# Fitting a minibinder to riboflavin kinase

How can a small protein cover exposed hydrophobic side chains when acids and bases lie right beside them? This site on riboflavin kinase from Nocardioides poses that problem across helices, strands and loops. Burying nonpolar surface is generally favorable, but taking water away from a charge has a cost unless a suitable partner replaces it.

The target sequence: DGGPQVWSSTYIRNCLTAGDVAGAAEALGRPFAVRGVVVKGDQRGRELGFPTANVPTPVDGAAPADGVYAGRLTRLDTGETYPAAISVGTNPTFDGERERRVESYVLDRDDLELYGVEVEVAFIERLRGMVKFEGIDALVETMHGDVRRAREILA

The starting binder, 86 residues long: MKKKFFKDSKNAKEVREELFELLKELVENYDNIDRKLIEKIKDYIRKYFKEEFANELLDILDDDDDDISQFDLFLLIIILEKALKK

The predicted pose of the binder on its target:
Amino acid sequence: DGGPQVWSSTYIRNCLTAGDVAGAAEALGRPFAVRGVVVKGDQRGRELGFPTANVPTPVDGAAPADGVYAGRLTRLDTGETYPAAISVGTNPTFDGERERRVESYVLDRDDLELYGVEVEVAFIERLRGMVKFEGIDALVETMHGDVRRAREILA
Amino acid sequence: MKKKFFKDSKNAKEVREELFELLKELVENYDNIDRKLIEKIKDYIRKYFKEEFANELLDILDDDDDDISQFDLFLLIIILEKALKK
Repeated sequence: DGGPQVWSSTYIRNCLTAGDVAGAAEALGRPFAVRGVVVKGDQRGRELGFPTANVPTPVDGAAPADGVYAGRLTRLDTGETYPAAISVGTNPTFDGERERRVESYVLDRDDLELYGVEVEVAFIERLRGMVKFEGIDALVETMHGDVRRAREILA
Repeated sequence: MKKKFFKDSKNAKEVREELFELLKELVENYDNIDRKLIEKIKDYIRKYFKEEFANELLDILDDDDDDISQFDLFLLIIILEKALKK
């Protein structure tokens, strides 16, 4: 049992780089989480039966590898926690640069007002890495599958 | 939004076909998104959808931070598929 603190930090960093949020959580004794203030509304798509969405701005520092994750979103003003699907992605900008974002959408809720609220987004399990989609059907089918799997994991 | 979303100036099948060709181009060229394509999609939305619904769709495409995610595309596509159902 050598060098536990240095070893644990390196191990946790390696887990996050690989997208292994479950391994990071085991070493941390709690889920890895990021904090941010919600910058987009969570009511888009609600009327059409699609889960609500929000896009927290991550705190400077670590985020897991790009991918889609099952996790939980906690609003810090009330302490309430909700199941979520979480997308970590490097998004193209319109000038050819890329920005990394952590985007969460709360599952099966249509009554939340999260815009401007500080939240903590905890990562429970990686569902997949990011992929390029060859068309609309592939994107839609894959992301519906992500939601279904997140719901099952977090139930 | 269970309200009618579409102006009466063009039939829904034609709007679906034309708009989804633009969306297909956006998905297929996601790594090199063309600003002109985004604006063309926005203009199409403004022209053929009722203002309240159009504003919700434009909000998804509103890029204060100059990017659009695959999740934004997913949401946009799902909302439009529902609104323009065959």

Every structure here, and every gain, loss or unchanged result, is estimated by computation rather than measured. Each step makes several substitutions in the parent sequence, the best design so far, and they carry forward only if the variant ranks better. Target residues are always labeled as such; all others belong to the binder.

## The end of helix 4 and the face of helix 1

Step 1 combines K82->E and K86->N. In helix 4, K82 rests against target L48, while the terminal K86 has no lasting partner. The variant ranks far worse. It cannot be placed reliably on the target, so there are no new contacts to explain the loss.

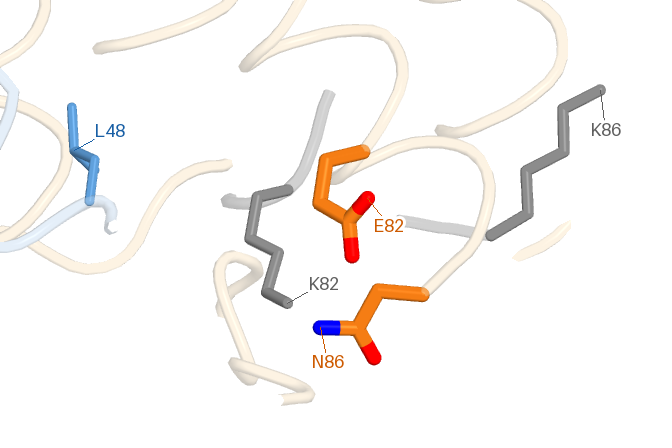
K82->E and K86->N with target L48; close-ups show old side chains in gray, new ones in orange and target residues in blue. Only one of the repeated predictions is pictured each time, with dashes for its possible hydrogen bonds; the discussion ignores those that don't recur across predictions.

Step 2 pairs V27->F with K82->H. V27, in helix 1, sits against target F133, G135 and L139, and K82 against target L48. This design comes out far behind in the prediction. F27 reaches target M143, H82 meets target F50, and the binder shifts, taking I33 and R35 off target F94. The ring may be too large for the valine's place, although H82 could also contribute.

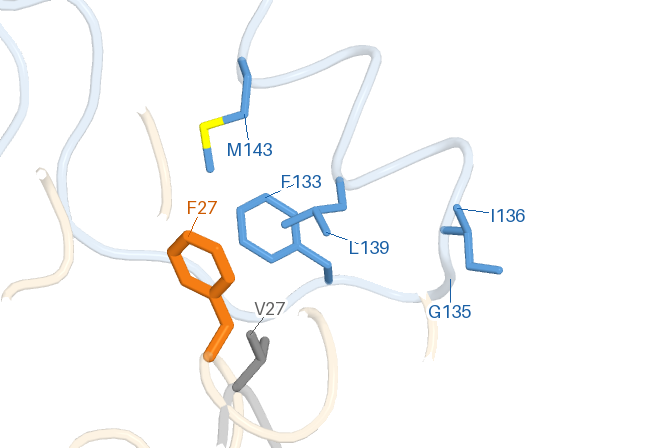
V27->F among target F133, G135, I136, L139 and M143.

Step 3 makes K24->N and E28->V in helix 1. K24 lies on target I136, and E28 grazes target K132 and E134. The result is expected to be a stronger binder and becomes the parent sequence. N24 keeps the packing and adds a hydrogen bond to the backbone of target I136, while V28 contacts target E134. Either the new bond or the removal of an acid near another acid could account for the gain.

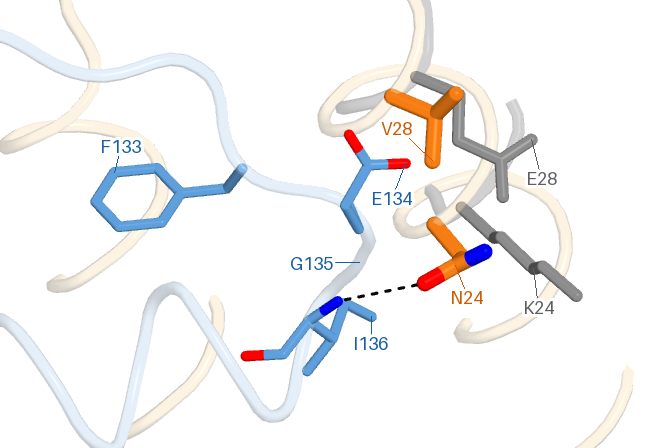
K24->N and E28->V beside target F133, E134, G135 and I136.

## Helix 3, the loops and their neighbors

Step 4 tries E56->N and I78->L. E56, in helix 3, hydrogen-bonds to the backbone of target R46 and E47, close to the latter's negative charge. I78, in helix 4, skims target F50, Y105 and H144. The ranking is essentially unchanged, and neither substitution is kept. N56 loses steady contact, while L78 settles against target L48 and H144, so losses and gains may cancel.

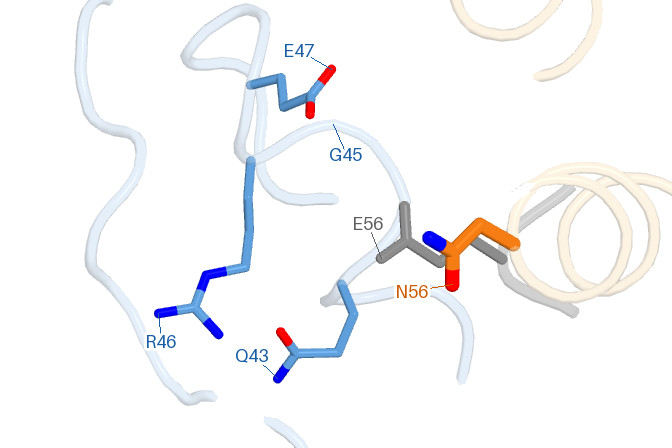
E56->N near target Q43, G45, R46 and E47.

Step 5 changes two loops with I33->L and D67->S. I33 touches target F94. D67 hydrogen-bonds to target N91 and forms a salt bridge with target R101, but also lies near target E99. The pair comes out ahead in the prediction and is carried forward. L33 spreads across target P92, T93 and F94, S67 makes only light contact, and D66 gains a backbone-to-backbone hydrogen bond with target F94. Broader packing and less repulsion plausibly outweigh the lost salt bridge.

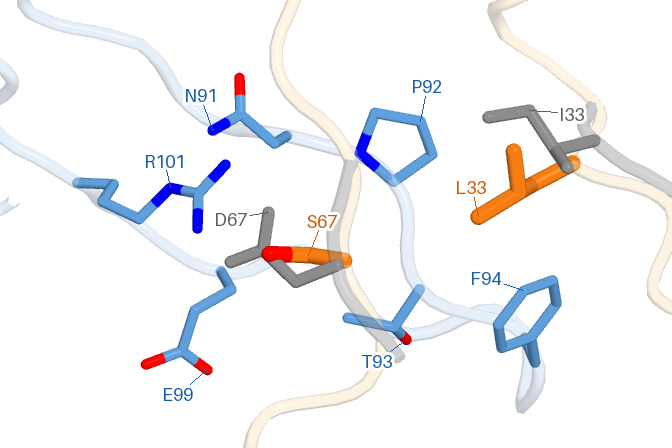
I33->L and D67->S with target N91, P92, T93, F94, E99 and R101.

Step 6 introduces D64->P, at a loop position without a steady partner, and I78->S, where the isoleucine now touches target F50. The variant ranks level with the parent sequence, which stays. P64 meets target K40 and S78 still contacts target F50, suggesting that the isoleucine's bulk adds little.

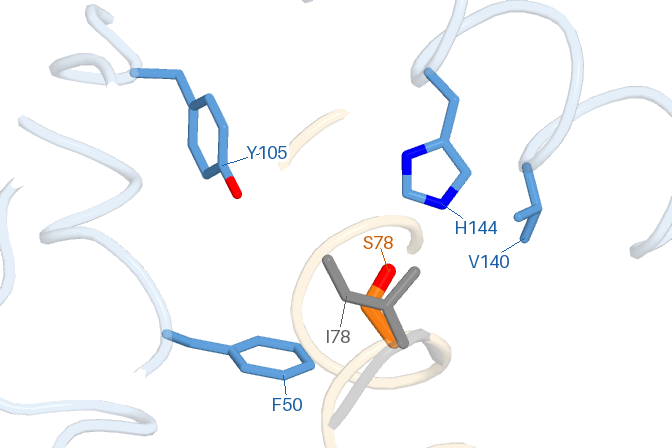
I78->S with target F50, Y105, V140 and H144.

Step 7 replaces three acids through D64->P, D65->N and D72->Q. D64 has no stable contact, and D65 lies against the like-charged target E99. D72, in helix 4, forms salt bridges with target K40, R44 and R101 and a hydrogen bond with target N54, but sits near target E103. The new design is predicted to bind more tightly and becomes the parent sequence.

P64 brushes target V39 and K40, N65 stays against target E99, and Q72 hydrogen-bonds to target R101. Nearby, S67 bonds to the backbone of target P92 and I68 meets target F94. Neutral polar groups may suit this patch of mixed charge because they can hydrogen-bond without repelling its acids, though no single substitution can take the credit.

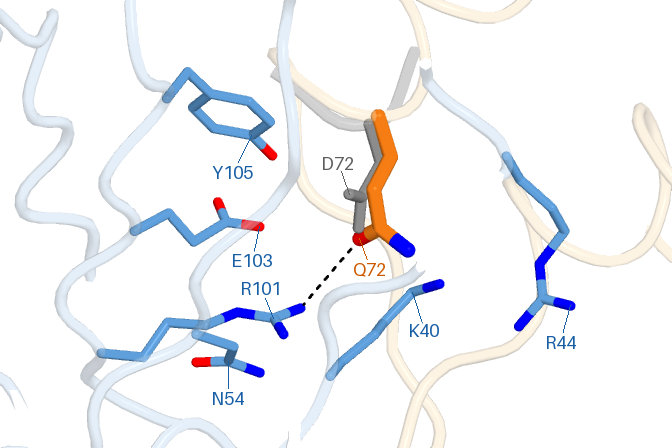
D72->Q amid target K40, R44, N54, R101, E103 and Y105.

## Along helix 4 and its flanks

Step 8 brings together R35->F, F71->M and I78->S. R35, in helix 2, lies on target F94 and pairs with target D95. F71 contacts target Y105 and M143, and I78 just reaches target V140 and H144. The prediction hardly moves, so the parent sequence stands. F35 covers target P92, T93 and F94 as L33 loses the latter two, perhaps merely trading one cover for another. M71 keeps the ring's partners and adds target E103, while S78 touches target F50.

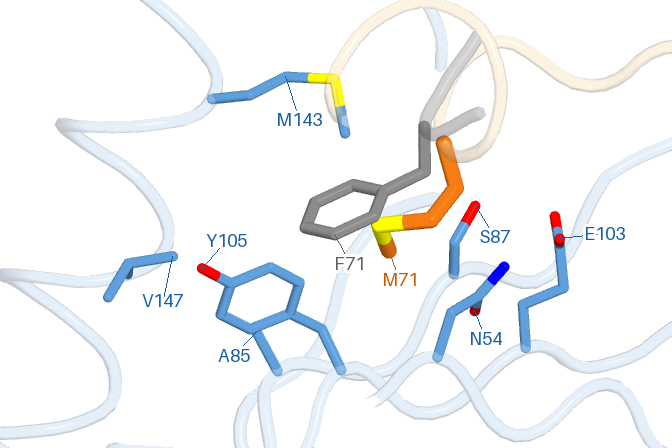
F71->M with nearby target residues including E103, Y105 and M143.

Step 9 couples I78->S with E81->R. Both old side chains graze target V140, and I78 also grazes target H144. The design ranks about the same and is set aside. S78 meets target F50, and R81 forms a salt bridge with target D137. An ion pair at the rim may gain little over the same charges in water.

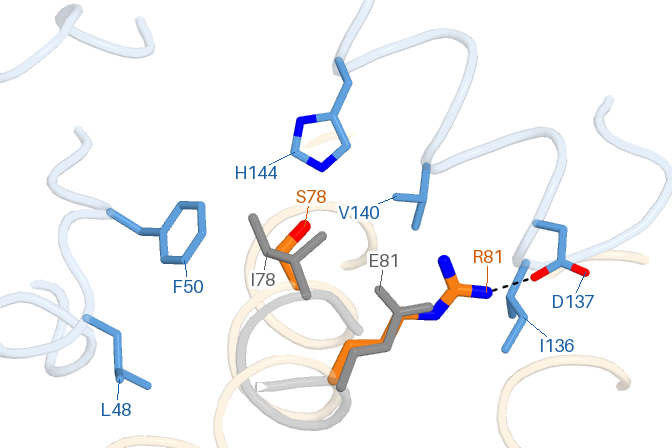
I78->S and E81->R with target F50, D137, V140 and H144.

Step 10 tests I60->R in helix 3 and I79->A in helix 4. I60 lightly touches target K40, and I79 leans on target L48. The prediction is for weaker binding, and both are dropped. R60 lies near the positive charges of target R44 and R101, while A79 scarcely reaches target L48. Repulsion and lost packing are both plausible causes.

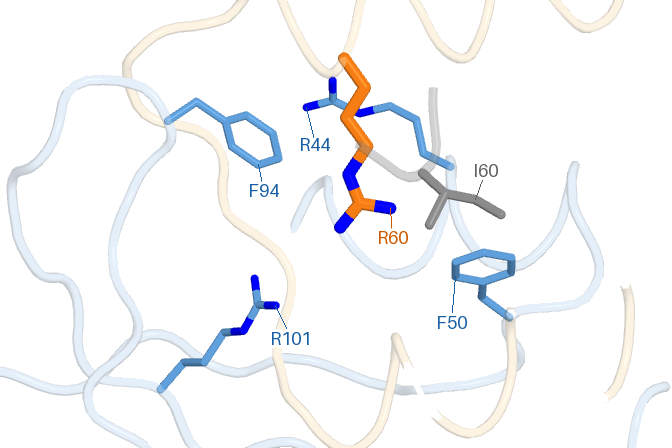
I60->R with target R44, F50, F94 and R101, the old binder overlaid on the new pose.

Step 11 makes D34->L, Q70->E and I78->R. Q70 hydrogen-bonds to the backbone of target V131 and rests on target F133. D34 only brushes target F94, as I78 does target V140 and H144. This variant falls far behind in the prediction and is discarded. No dependable bound arrangement emerges. Glutamate lacks glutamine's hydrogen-bond donor, which might matter, but the three effects cannot be separated.

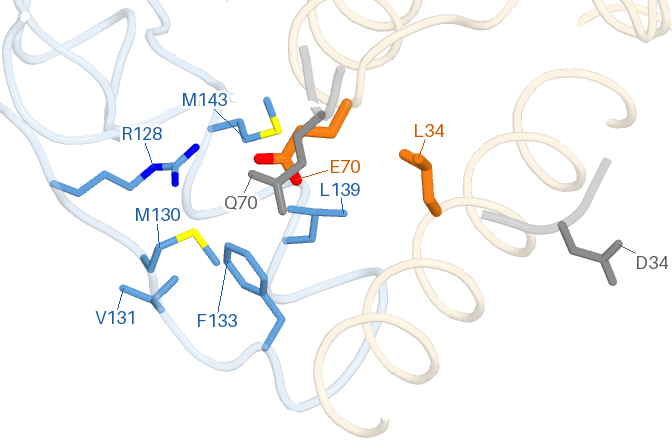
Q70->E and D34->L, with target residues including M130, V131 and F133.

## Around the target's phenylalanine loops and adjoining helices

Step 12 combines F20->Y and L33->R. F20, in helix 1, touches target I136, and L33 spans target P92, T93 and F94. The design ranks worse and is not kept. Y20 retains its partner, whereas R33 loses target T93 and I68 comes off target F94. A charged side chain probably covers this largely nonpolar loop less well, although the added hydroxyl of Y20 could also carry a cost.

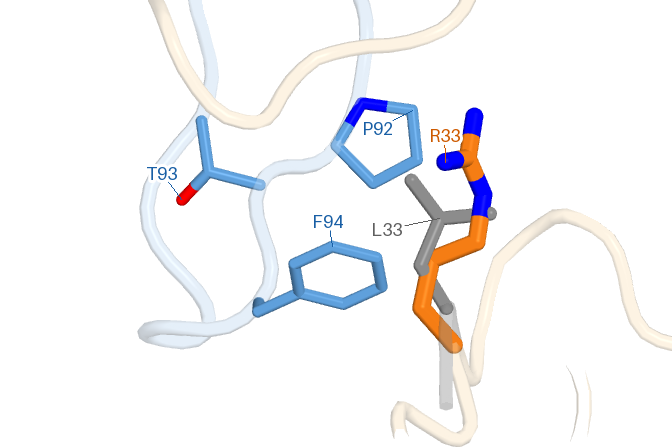
L33->R against target P92, T93 and F94.

Step 13 places Q70->A and L73->Y in helix 4. Q70 engages the backbone of target V131 and the side of target F133, while L73 skims target L139. A far weaker binder is expected, so the parent sequence remains. A70 loses the hydrogen bond and keeps only glancing contacts, Y73 gains no new partner, and V27 leaves target F133. Together with step 11, this suggests that the glutamine's amide matters, though neither step isolates it.

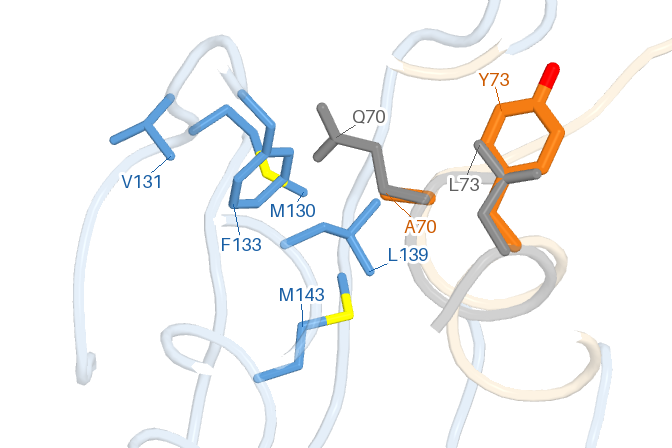
Q70->A and L73->Y beside target M130, V131, F133, L139 and M143.

Step 14 applies L33->Q, S67->L and Q72->R. L33 covers target P92 through F94, S67 bonds to the backbone of target P92 and touches target T93, and Q72 bonds to target R101. The combination comes out behind in the prediction and is dropped. Q33 retains only target F94. L67 lies against target N91, T93 and R101 without the serine's bond, and D66 loses its backbone bond too. R72 pairs with target E103 but approaches target R101, so a positive charge here may simply exchange the original aspartate's conflict for another.

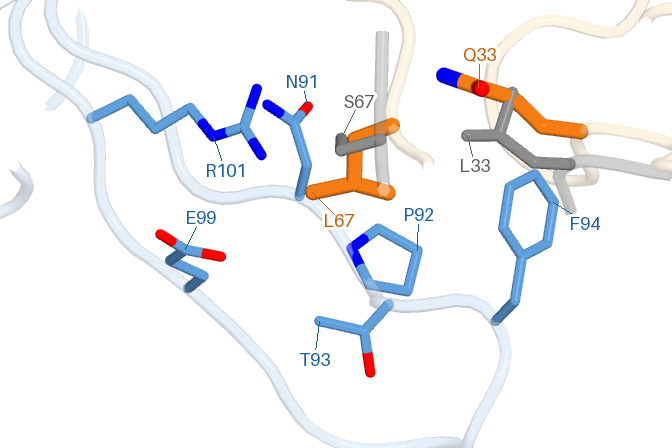
S67->L and L33->Q with target N91, P92, T93, F94 and R101.

Step 15 makes L23->F, D59->H and S67->Y. L23 grazes target I136, D59 has a backbone hydrogen bond with target K40, and S67 bonds to target P92. The variant is predicted to bind more weakly and is left behind. F23 remains marginal, H59 touches target K40 without the bond, and Y67 meets target N91 and R101. Both Y30 and L33 lose target P92. As in step 14, a large residue at 67 may disturb the fit between loops.

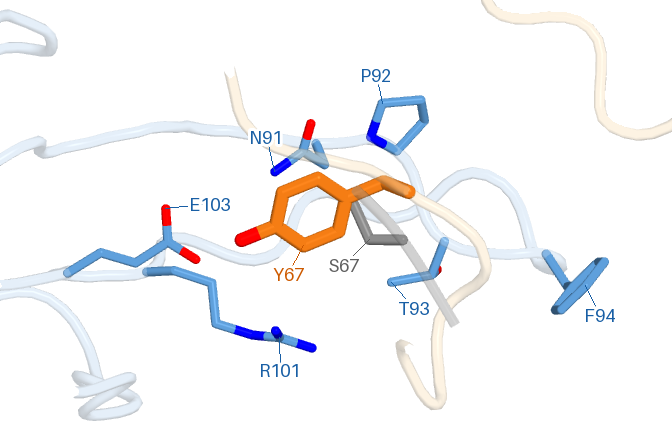
S67->Y with target N91, P92, T93, F94, R101 and E103.

Step 16 joins D63->Q, I78->H and I79->L. The loop residue D63 forms a salt bridge with target R101, I78 brushes target V140 and H144, and I79 contacts target L48. It ranks worse than the parent sequence, which is retained. Q63 and H78 make only faint contacts, while L79 stays on target L48. The lost salt bridge is one likely contributor, along with hydrogen bonds lost at D59 and S67.

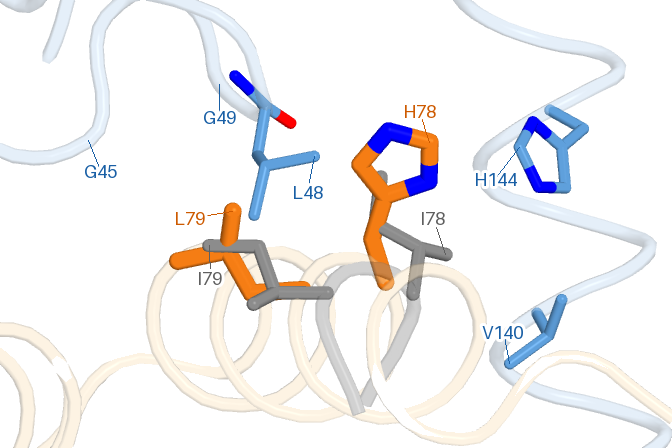
I78->H and I79->L near target G45, L48, G49, V140 and H144.

Step 17 pairs V27->P with L73->W. V27 nestles against target F133, G135 and L139, and L73 just reaches the last of these. The design ranks far worse and is rejected. P27 has no lasting contact, W73 merely grazes target I136, and F20 and N24 both lose their packing on that residue. Proline lacks a backbone NH and may distort helix 1, though bulk at 73 also accompanies the large loss in step 13.

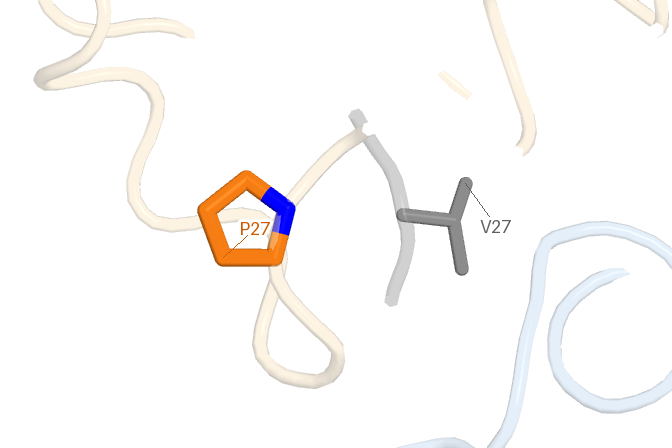
V27->P with the old binder overlaid on the new pose and no target residue near enough to draw.

## The whole interface

The best design comes from step 7 and ranks far better than the start. It carries K24->N, E28->V, I33->L, D64->P, D65->N, D67->S and D72->Q.

Its sequence: MKKKFFKDSKNAKEVREELFELLNELVVNYDNLDRKLIEKIKDYIRKYFKEEFANELLDILDDPNDSISQFQLFLLIIILEKALKK

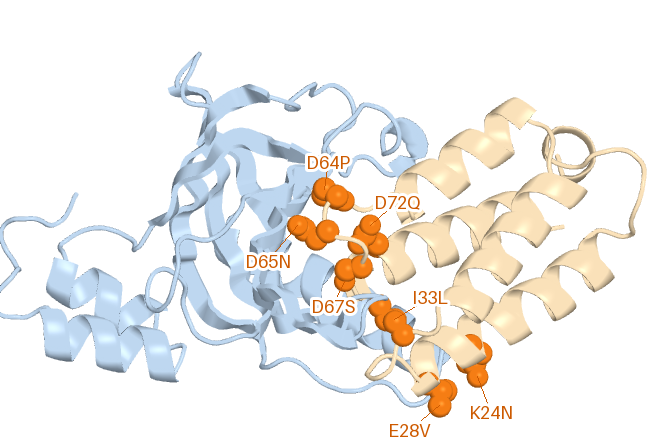
The final complex, with the target in pale blue, the binder in pale orange and side chains that differ from the start as orange spheres.

The predictions favor nonpolar cover for target F133 and the target helix from I136 to H144, supplied by F20, V27, F71, F74 and I77, with I79 on target L48. F74 and I77 are never varied, so their role is inferred from contacts alone. Beside this packing, the amides of N24 and Q70 hydrogen-bond to the target backbone.

At the target loop from P92 to F94, the favored designs have leucine at 33 and a small hydrogen-bonding serine at 67. Facing target E99, R101 and E103, they have neutral amides at 65 and 72 while keeping the D63 salt bridge. Position 78 appears more forgiving, tolerating leucine or serine.

Because substitutions always come in groups, the warnings are inferences too. The predictions favor avoiding phenylalanine or proline at 27, arginine or glutamine at 33, bulk at 67, large rings at 73, and arginine at 60 or 72 near the target's basic residues. They also favor leaving Q70, I79 and K82 in place.